The target was the bacterial HopJ type III effector protein: MTAETKDLTAFLTHINRALTEVEFEQTMAVIEHNYDYTPTAFKNGDTENEAGTNAGSCKIFAFAQLNNLSESTTLALFGKYYREDVLGNPEGDDHANIRNFIEYGWNGIKFDGQALTAKA

The starting antibody Fv, with heavy (HC) and light (LC) chains each numbered sequentially: VH: EVQLVQSGAEVKKPGASVKVSCKASGYTFTFYQMHWVRQAPGQGLEWIGGIRRKSGITYYRRKFQGRVTMTADTSTSTVYMELSSLRSEDTAVYYCARLGLLGLLPEDGFDYWGQGTLVTVSS VL: DVQVTQSPSSLSASVGDRVTITCRSSQSLLGNDGINFLSWYLHKPGKAPQLLIYDASRRASGVPDRFSGSGSGTDFTLTISSLQPEDFATYYCLQSQEYPFTFGQGTKVEIK

Folding the sequences together gives this model.
Amino acid sequence: MTAETKDLTAFLTHINRALTEVEFEQTMAVIEHNYDYTPTAFKNGDTENEAGTNAGSCKIFAFAQLNNLSESTTLALFGKYYREDVLGNPEGDDHANIRNFIEYGWNGIKFDGQALTAKA
Amino acid sequence: EVQLVQSGAEVKKPGASVKVSCKASGYTFTFYQMHWVRQAPGQGLEWIGGIRRKSGITYYRRKFQGRVTMTADTSTSTVYMELSSLRSEDTAVYYCARLGLLGLLPEDGFDYWGQGTLVTVSS
Amino acid sequence: DVQVTQSPSSLSASVGDRVTITCRSSQSLLGNDGINFLSWYLHKPGKAPQLLIYDASRRASGVPDRFSGSGSGTDFTLTISSLQPEDFATYYCLQSQEYPFTFGQGTKVEIK
């Protein structure tokens, strides 16, 4: 498979072997290639996200939920925002959605609607 | 160096409660879940439950639901497991175990363990 | 609850022997992300358990390369390629796909 394929199964297989090599931009490209996005409000633990805000988090959580991904894989999809910004700054207050997902996991995620619809 | 240091052995009577502590050092306490596993004499390992340390969200095996409480104190990097209404079959060595770091390792490994705490329940 | 069953429950082997232990799950432990939620542990009396293998086949840090894991889905194997005196222990598999997490019943390996 070419390294930049946007095929869903190829992407998910690749990240299994290389969690630390995932790039946020590749995650966004795979989601946009395979799904139509509708801005949607969602809760994430203590964080309330209005529709049209935090689109990256909205897309990643919706994508990971639809594909029944582990919390570990879901965090890896944030790429350097998780690996460097959050893990490198444990006492920081940036990236609230990532930090809340670490603490609440899937039980803290609630969407008000369907953010992603598979393309035909 | 990652260390998980548990409180000392306990001897209890049936019907009492026990609270075991597990103090963590050498890593970022708040990013890792802590779980509890026990081994009764002559038995295998048995998972009891786990806790997310900052939020306090817990997961318990059904047979312990209602008798076990897990709590965390992030200011001291310590997790507690309290087991109430003790019975003789609760005699076991109790271990705390750290679940590996999410997003860098799969969620399926207890990579560091405490030394164990023997709890003896006898009448 | 997910059941995991180990085989054999015990075995005796000599130093240098190849030892194989199996773990079978009542449901697939393979996620859509390609992760197998199966890990292997070594446990000696009076000591804490030690992680050997996670994600079915990945060796934990500091674990000798004579330990290897294989399998996917429902059937998993731990192999010790050349048994050493320090490998006498009880070995456990653990499924961590669903709560409650469940251990296999254990395999006692005795060196003889």

All structures and binding changes described here were computational predictions, not measurements.

## Variant 1

The substitutions LC G34->Q and LC S96->E were together predicted to stabilize binding. In CDR-L1, glutamine kept the hydrogen bond to target N16, which used the binder's backbone and needed no particular side chain. LC position 96, in CDR-L3, made no steady contact before or after. The contacts did not explain the gain, but both substitutions were carried forward.

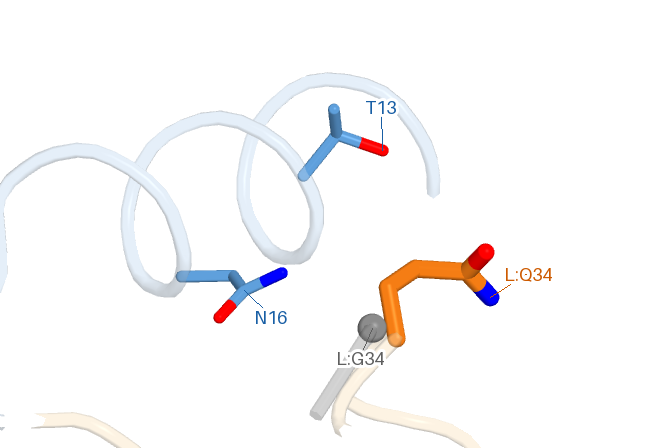
LC G34->Q beside target T13 and N16, with the old side chain gray, the new one orange and target residues blue. Here and below, any dashes link polar atoms that lie close in one sampled model; a bond that most other predictions lack is treated as absent in the text.

## Variant 2

With HC R53->P, predicted affinity improved. Proline gave up a salt bridge from CDR-H2 to target E103, and other contacts shifted: HC Y59 gained a hydrogen bond to target N107, while HC R52 and S55 each lost one. Proline restricts the backbone, so a more favorable loop shape may have outweighed the losses. This became the running best.

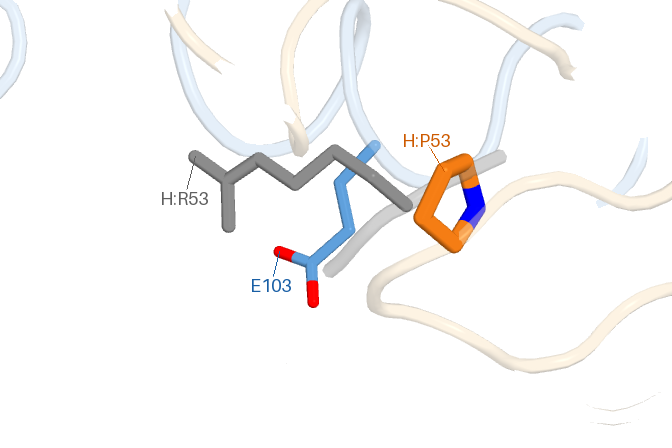
HC R53->P beside target E103.

## Variant 3

By the model's reckoning, HC L101->S with LC F37->E made a weaker binder than the running best. Serine lost the CDR-H3 leucine's light contacts with target S72, L75 and Y82, and glutamate only grazed target S70, where phenylalanine had packed. Losing nonpolar surface at either position could have been responsible.

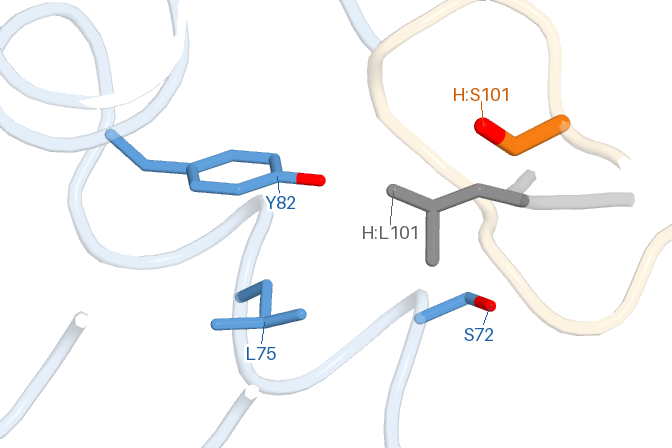
HC L101->S near target S72, L75 and Y82.

## Variant 4

Per the model, combining HC T28->A, LC D33->N and LC R58->N lowered affinity. Alanine still rested against target P90. In CDR-L1, LC N33 kept the aspartate's hydrogen bond to target T73 but lost both to target S70, while LC N58 in CDR-L2 lost the arginine's bonds to target N16. These polar losses were the likeliest cause.

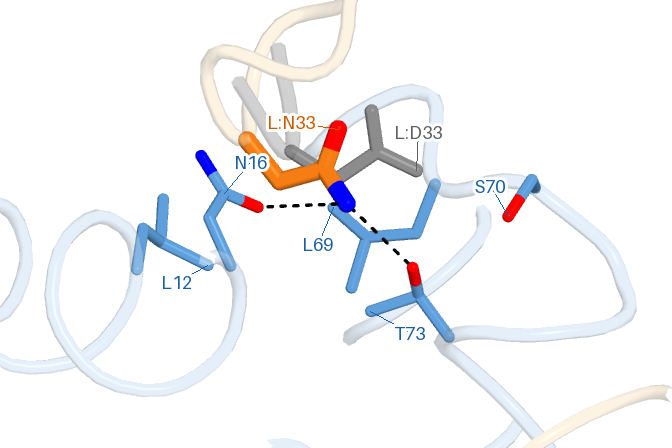
LC D33->N among target L12, N16, L69, S70 and T73.

## Variant 5

With HC R52->T in place, the binder was expected to bind far worse. This CDR-H2 arginine had formed a salt bridge with target E71 and lain against target Y104; without it, the complex could not be modelled reliably. Short, uncharged threonine presumably could replace neither interaction.

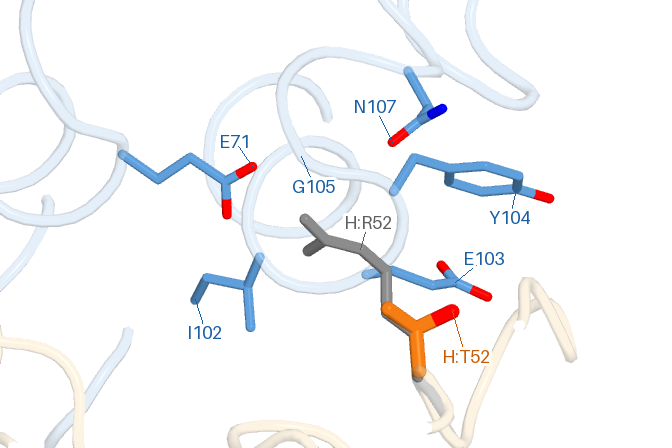
HC R52->T laid onto the earlier design's pose, with target E71, I102, E103, Y104, G105 and N107.

## Variant 6

When HC T28->L, I57->V and L102->I were introduced into the running best, predicted binding declined sharply. HC L28 stayed against target P90, and HC I102 gained packing with target L19 and S72. The shorter HC V57, however, lost target Y104 and only brushed target N107. That loss may have mattered, although no substitution was tested alone.

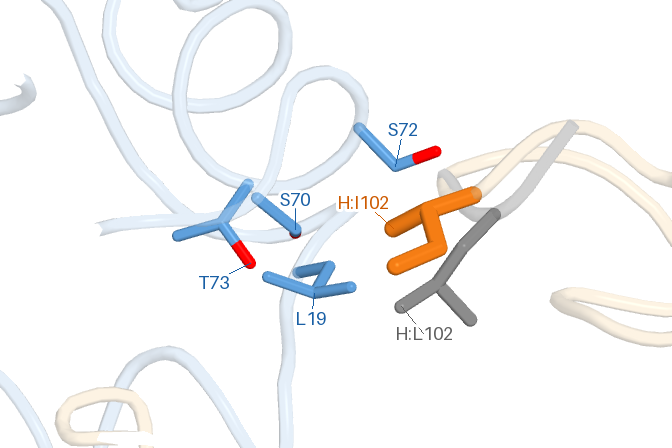
HC L102->I near target L19, S70, S72 and T73.

## Variant 7

The substitution LC I35->N was predicted to be neutral for binding. The CDR-L1 isoleucine had only skimmed target N16, S70 and T73. Asparagine hydrogen-bonded to target N16, but LC Q34 lost its backbone bond to that residue, suggesting an even trade. The running best was unchanged.

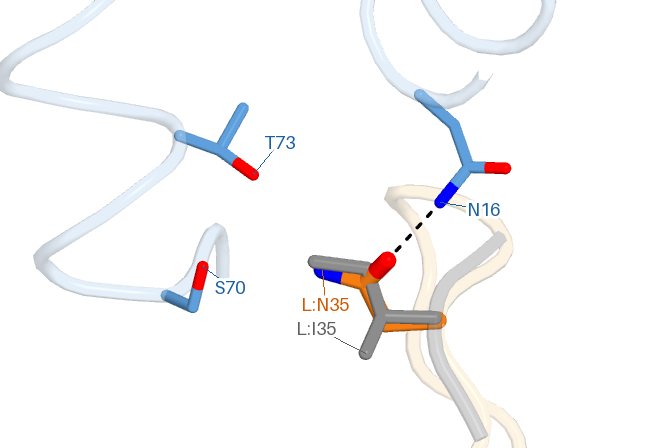
LC I35->N near target N16, S70 and T73.

## Variant 8

With HC L102->V, LC D33->N and LC I35->R, computed affinity was compromised. Valine gained contacts with target S72 and Y82, and arginine reached target N16 and S72. Yet LC N33 again lacked the aspartate's hydrogen bonds to target S70, a loss that the new contacts may have been unable to repay.

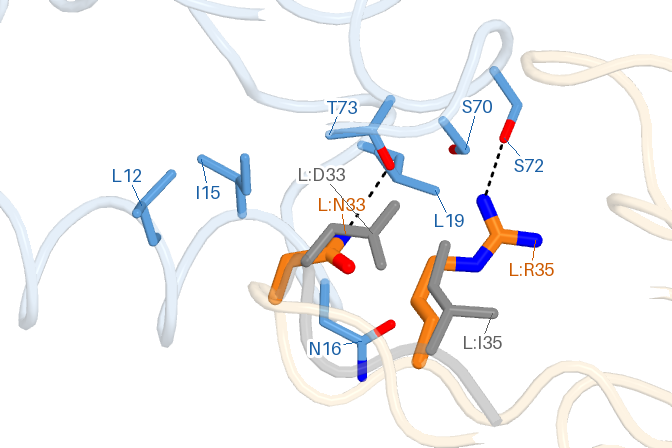
LC D33->N and I35->R among target L12, I15, N16, L19, S70, S72 and T73.

## Variant 9

The variant carrying HC G103->S, LC N32->T and LC D33->S was modelled as a weaker binder than the running best. HC position 103 made no lasting contact either way, and threonine bonded to the backbone of target N68 as well as N67. The short LC S33 lost the hydrogen bonds to target S70 and T73, again implicating the aspartate.

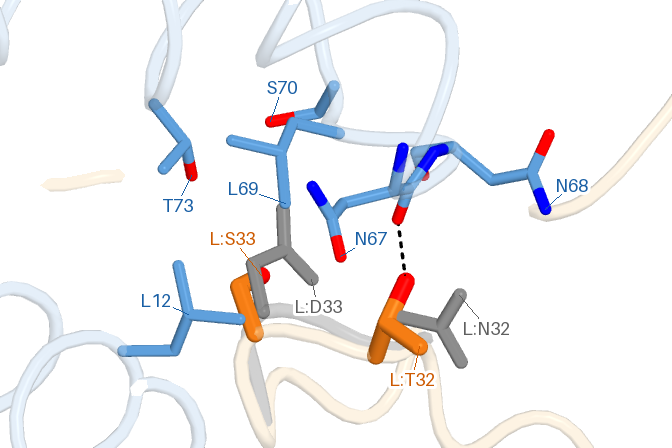
LC D33->S and N32->T among target L12, N67, N68, L69, S70 and T73.

## Variant 10

According to the model, LC G31->Y reduced affinity. Where the CDR-L1 glycine had made no steady contact, tyrosine lay along target N68, L69 and S70 and bonded to the S70 backbone. However, LC D33 lost both bonds to target S70, and HC Y59 its bond to target N107. The bulky ring seemingly displaced better interactions than it added.

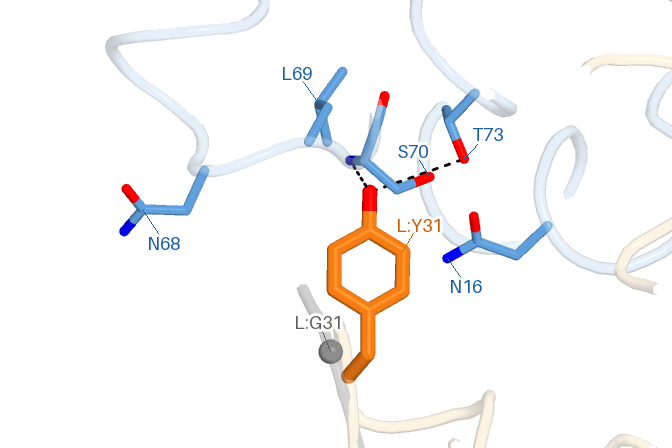
LC G31->Y near target N16, N68, L69, S70 and T73.

## Variant 11

With HC K54->N, HC G103->H and LC R58->E in place, the binder was predicted to bind worse. Asparagine hydrogen-bonded to target E103, histidine found no steady partner, and glutamate lost the arginine's bonds to target N16. Those lost bonds, or the removal of a positive charge beside target E103, could have explained the decline.

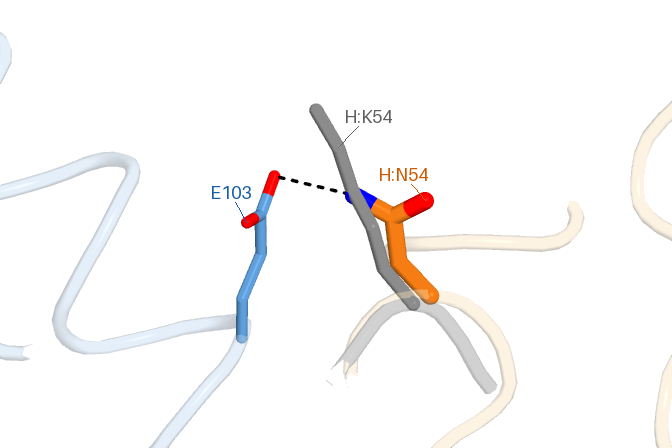
HC K54->N beside target E103.

## Variant 12

When LC I35->S was introduced, modelled binding held steady. Serine replaced glancing contacts with a hydrogen bond to target N16. Elsewhere, HC L105 gained a bond to target S72 and LC D33 lost one to the target S70 backbone. The position appeared to tolerate small polar residues without benefit, and serine was not kept.

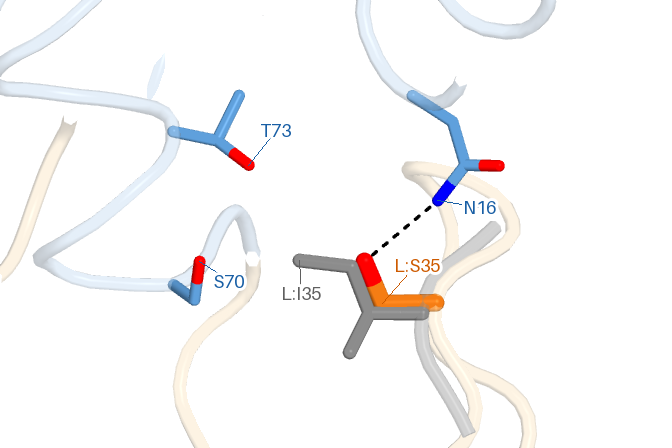
LC I35->S near target N16, S70 and T73.

## Variant 13

Together, HC S55->R, LC D33->L and LC Q34->Y were predicted to be strongly destabilizing for binding. Arginine added salt bridges to target D46 and E103, but leucine exchanged the aspartate's hydrogen bonds for nonpolar packing, and tyrosine met target T9 instead of T13 and N16. The disrupted CDR-L1 polar contacts probably outweighed the new charge pairs.

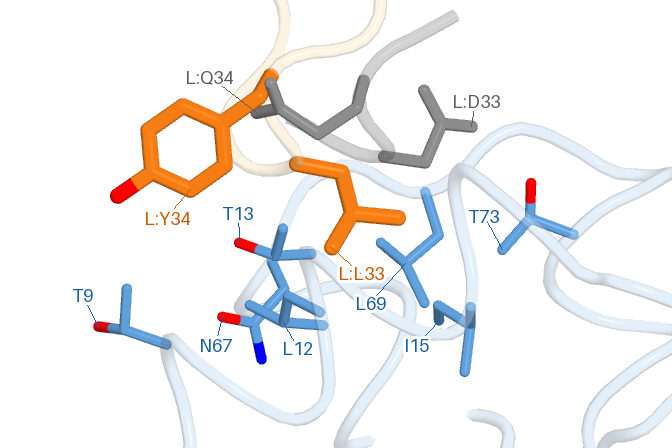
LC D33->L and Q34->Y among target T9, L12, T13, I15, N67, L69 and T73.

## Variant 14

For HC L102->V, LC I35->N and LC F101->Y combined, predicted affinity improved. Where leucine had held no steady contact in the running best, valine nestled against target L19, S72, L75 and Y82 and made a backbone hydrogen bond to Y82. LC N35 only grazed target N16, and LC position 101 in CDR-L3 remained without a steady partner. The compact valine's fit was a plausible cause, but it was never isolated and had also appeared in the weaker variant 8, which lacked LC D33. All three substitutions were carried forward.

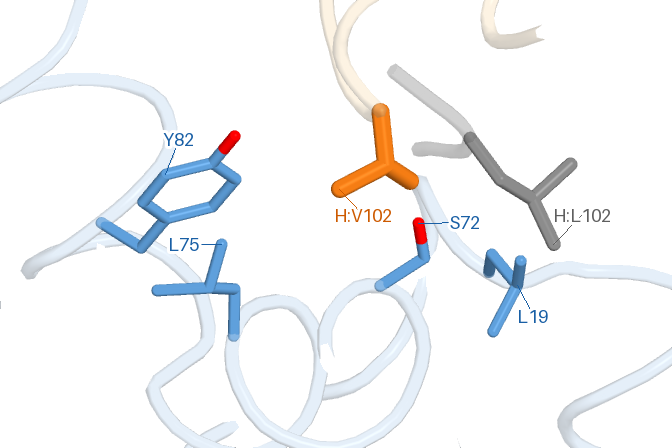
HC L102->V among target L19, S72, L75 and Y82.

## Variant 15

By the model's reckoning, the HC F31->L variant was a weaker binder than the running best. The CDR-H1 phenylalanine had covered target V86, L87, P90 and I102, whereas leucine reached only the last two. HC Y59 also lost its bond to target N107. This hydrophobic patch apparently favored the breadth of an aromatic ring.

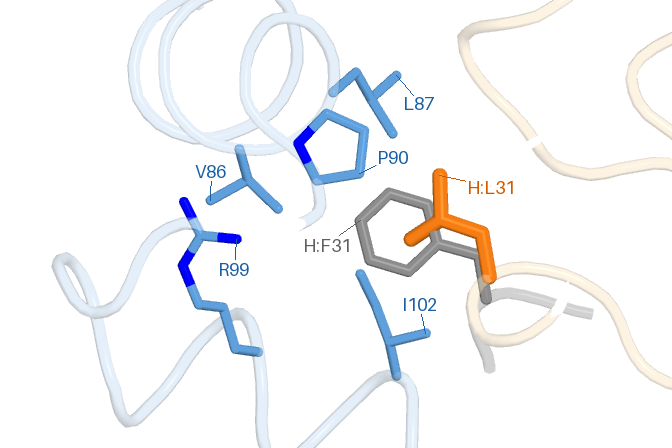
HC F31->L near target V86, L87, P90, R99 and I102.

## Variant 16

Per the model, HC F31->I, R52->I and Y59->S together greatly lowered affinity. The original residues had supplied packing on the hydrophobic patch, the salt bridge to target E71 and the hydrogen bond to target N107, respectively. No reliable pose emerged, and variant 5 suggested that losing the arginine alone could have sufficed.

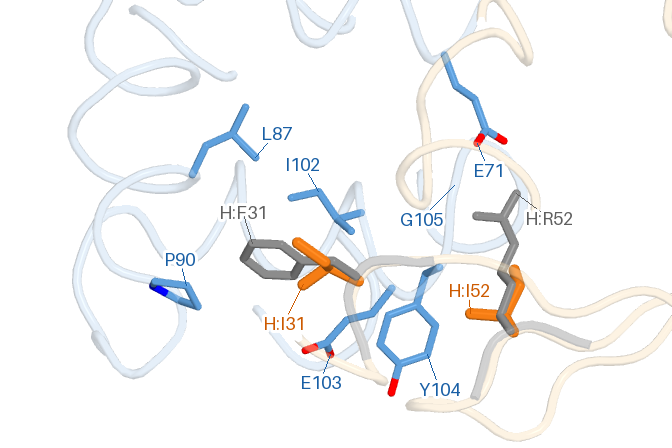
HC R52->I and F31->I laid onto the earlier design's pose, with target E71, L87, P90, I102, E103, Y104 and G105.

## Variant 17

With HC F31->R, HC Y59->L and LC Q34->L in place, the binder was expected to bind far worse. It could not be placed confidently, so its new contacts were unknown. Charged arginine probably suited the hydrophobic patch poorly, and leucine lacked the tyrosine's hydroxyl for bonding to target N107. The effect of replacing glutamine beside target N16 could not be separated out.

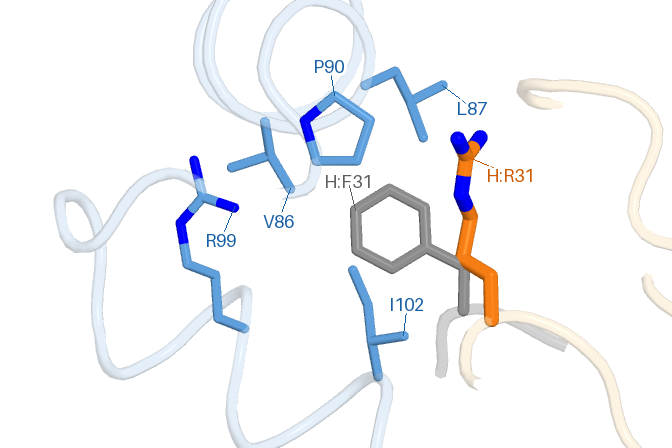
HC F31->R with target V86, L87, P90, R99 and I102.

## The final design

The overall best was variant 14: VH: EVQLVQSGAEVKKPGASVKVSCKASGYTFTFYQMHWVRQAPGQGLEWIGGIRPKSGITYYRRKFQGRVTMTADTSTSTVYMELSSLRSEDTAVYYCARLGLVGLLPEDGFDYWGQGTLVTVSS VL: DVQVTQSPSSLSASVGDRVTITCRSSQSLLGNDQNNFLSWYLHKPGKAPQLLIYDASRRASGVPDRFSGSGSGTDFTLTISSLQPEDFATYYCLQEQEYPYTFGQGTKVEIK

It carried HC R53->P and L102->V with LC G34->Q, I35->N, S96->E and F101->Y. It was predicted to bind far better than the starting design, with a confidently modelled interface.

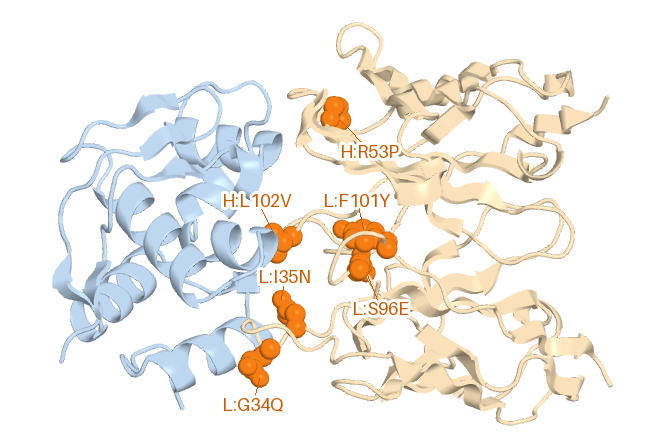
The final complex, with the target pale blue, the binder pale orange and side chains differing from the start as orange spheres.

## What the target wanted

The predictions most clearly favored arginine at HC 52, paired with target E71 and lying against Y104, and phenylalanine at HC 31, spanning target V86, L87, P90 and I102. They also favored proline at HC 53, possibly for loop shape. Single substitutions supported all three.

Less direct evidence favored aspartate at LC 33 for hydrogen bonds to target S70 and T73, arginine at LC 58 for target N16, tyrosine at HC 59 for target N107, and a compact valine at HC 102 against target L19, S72, L75 and Y82. LC 35 accepted small polar side chains.

The predictions disfavored replacing HC R52 or F31 with smaller side chains, placing a bulky ring at LC 31, and every combination that removed LC D33 or R58. Added contacts were no guarantee of better predicted binding, particularly when they came at the expense of the hydrogen bonds from LC D33.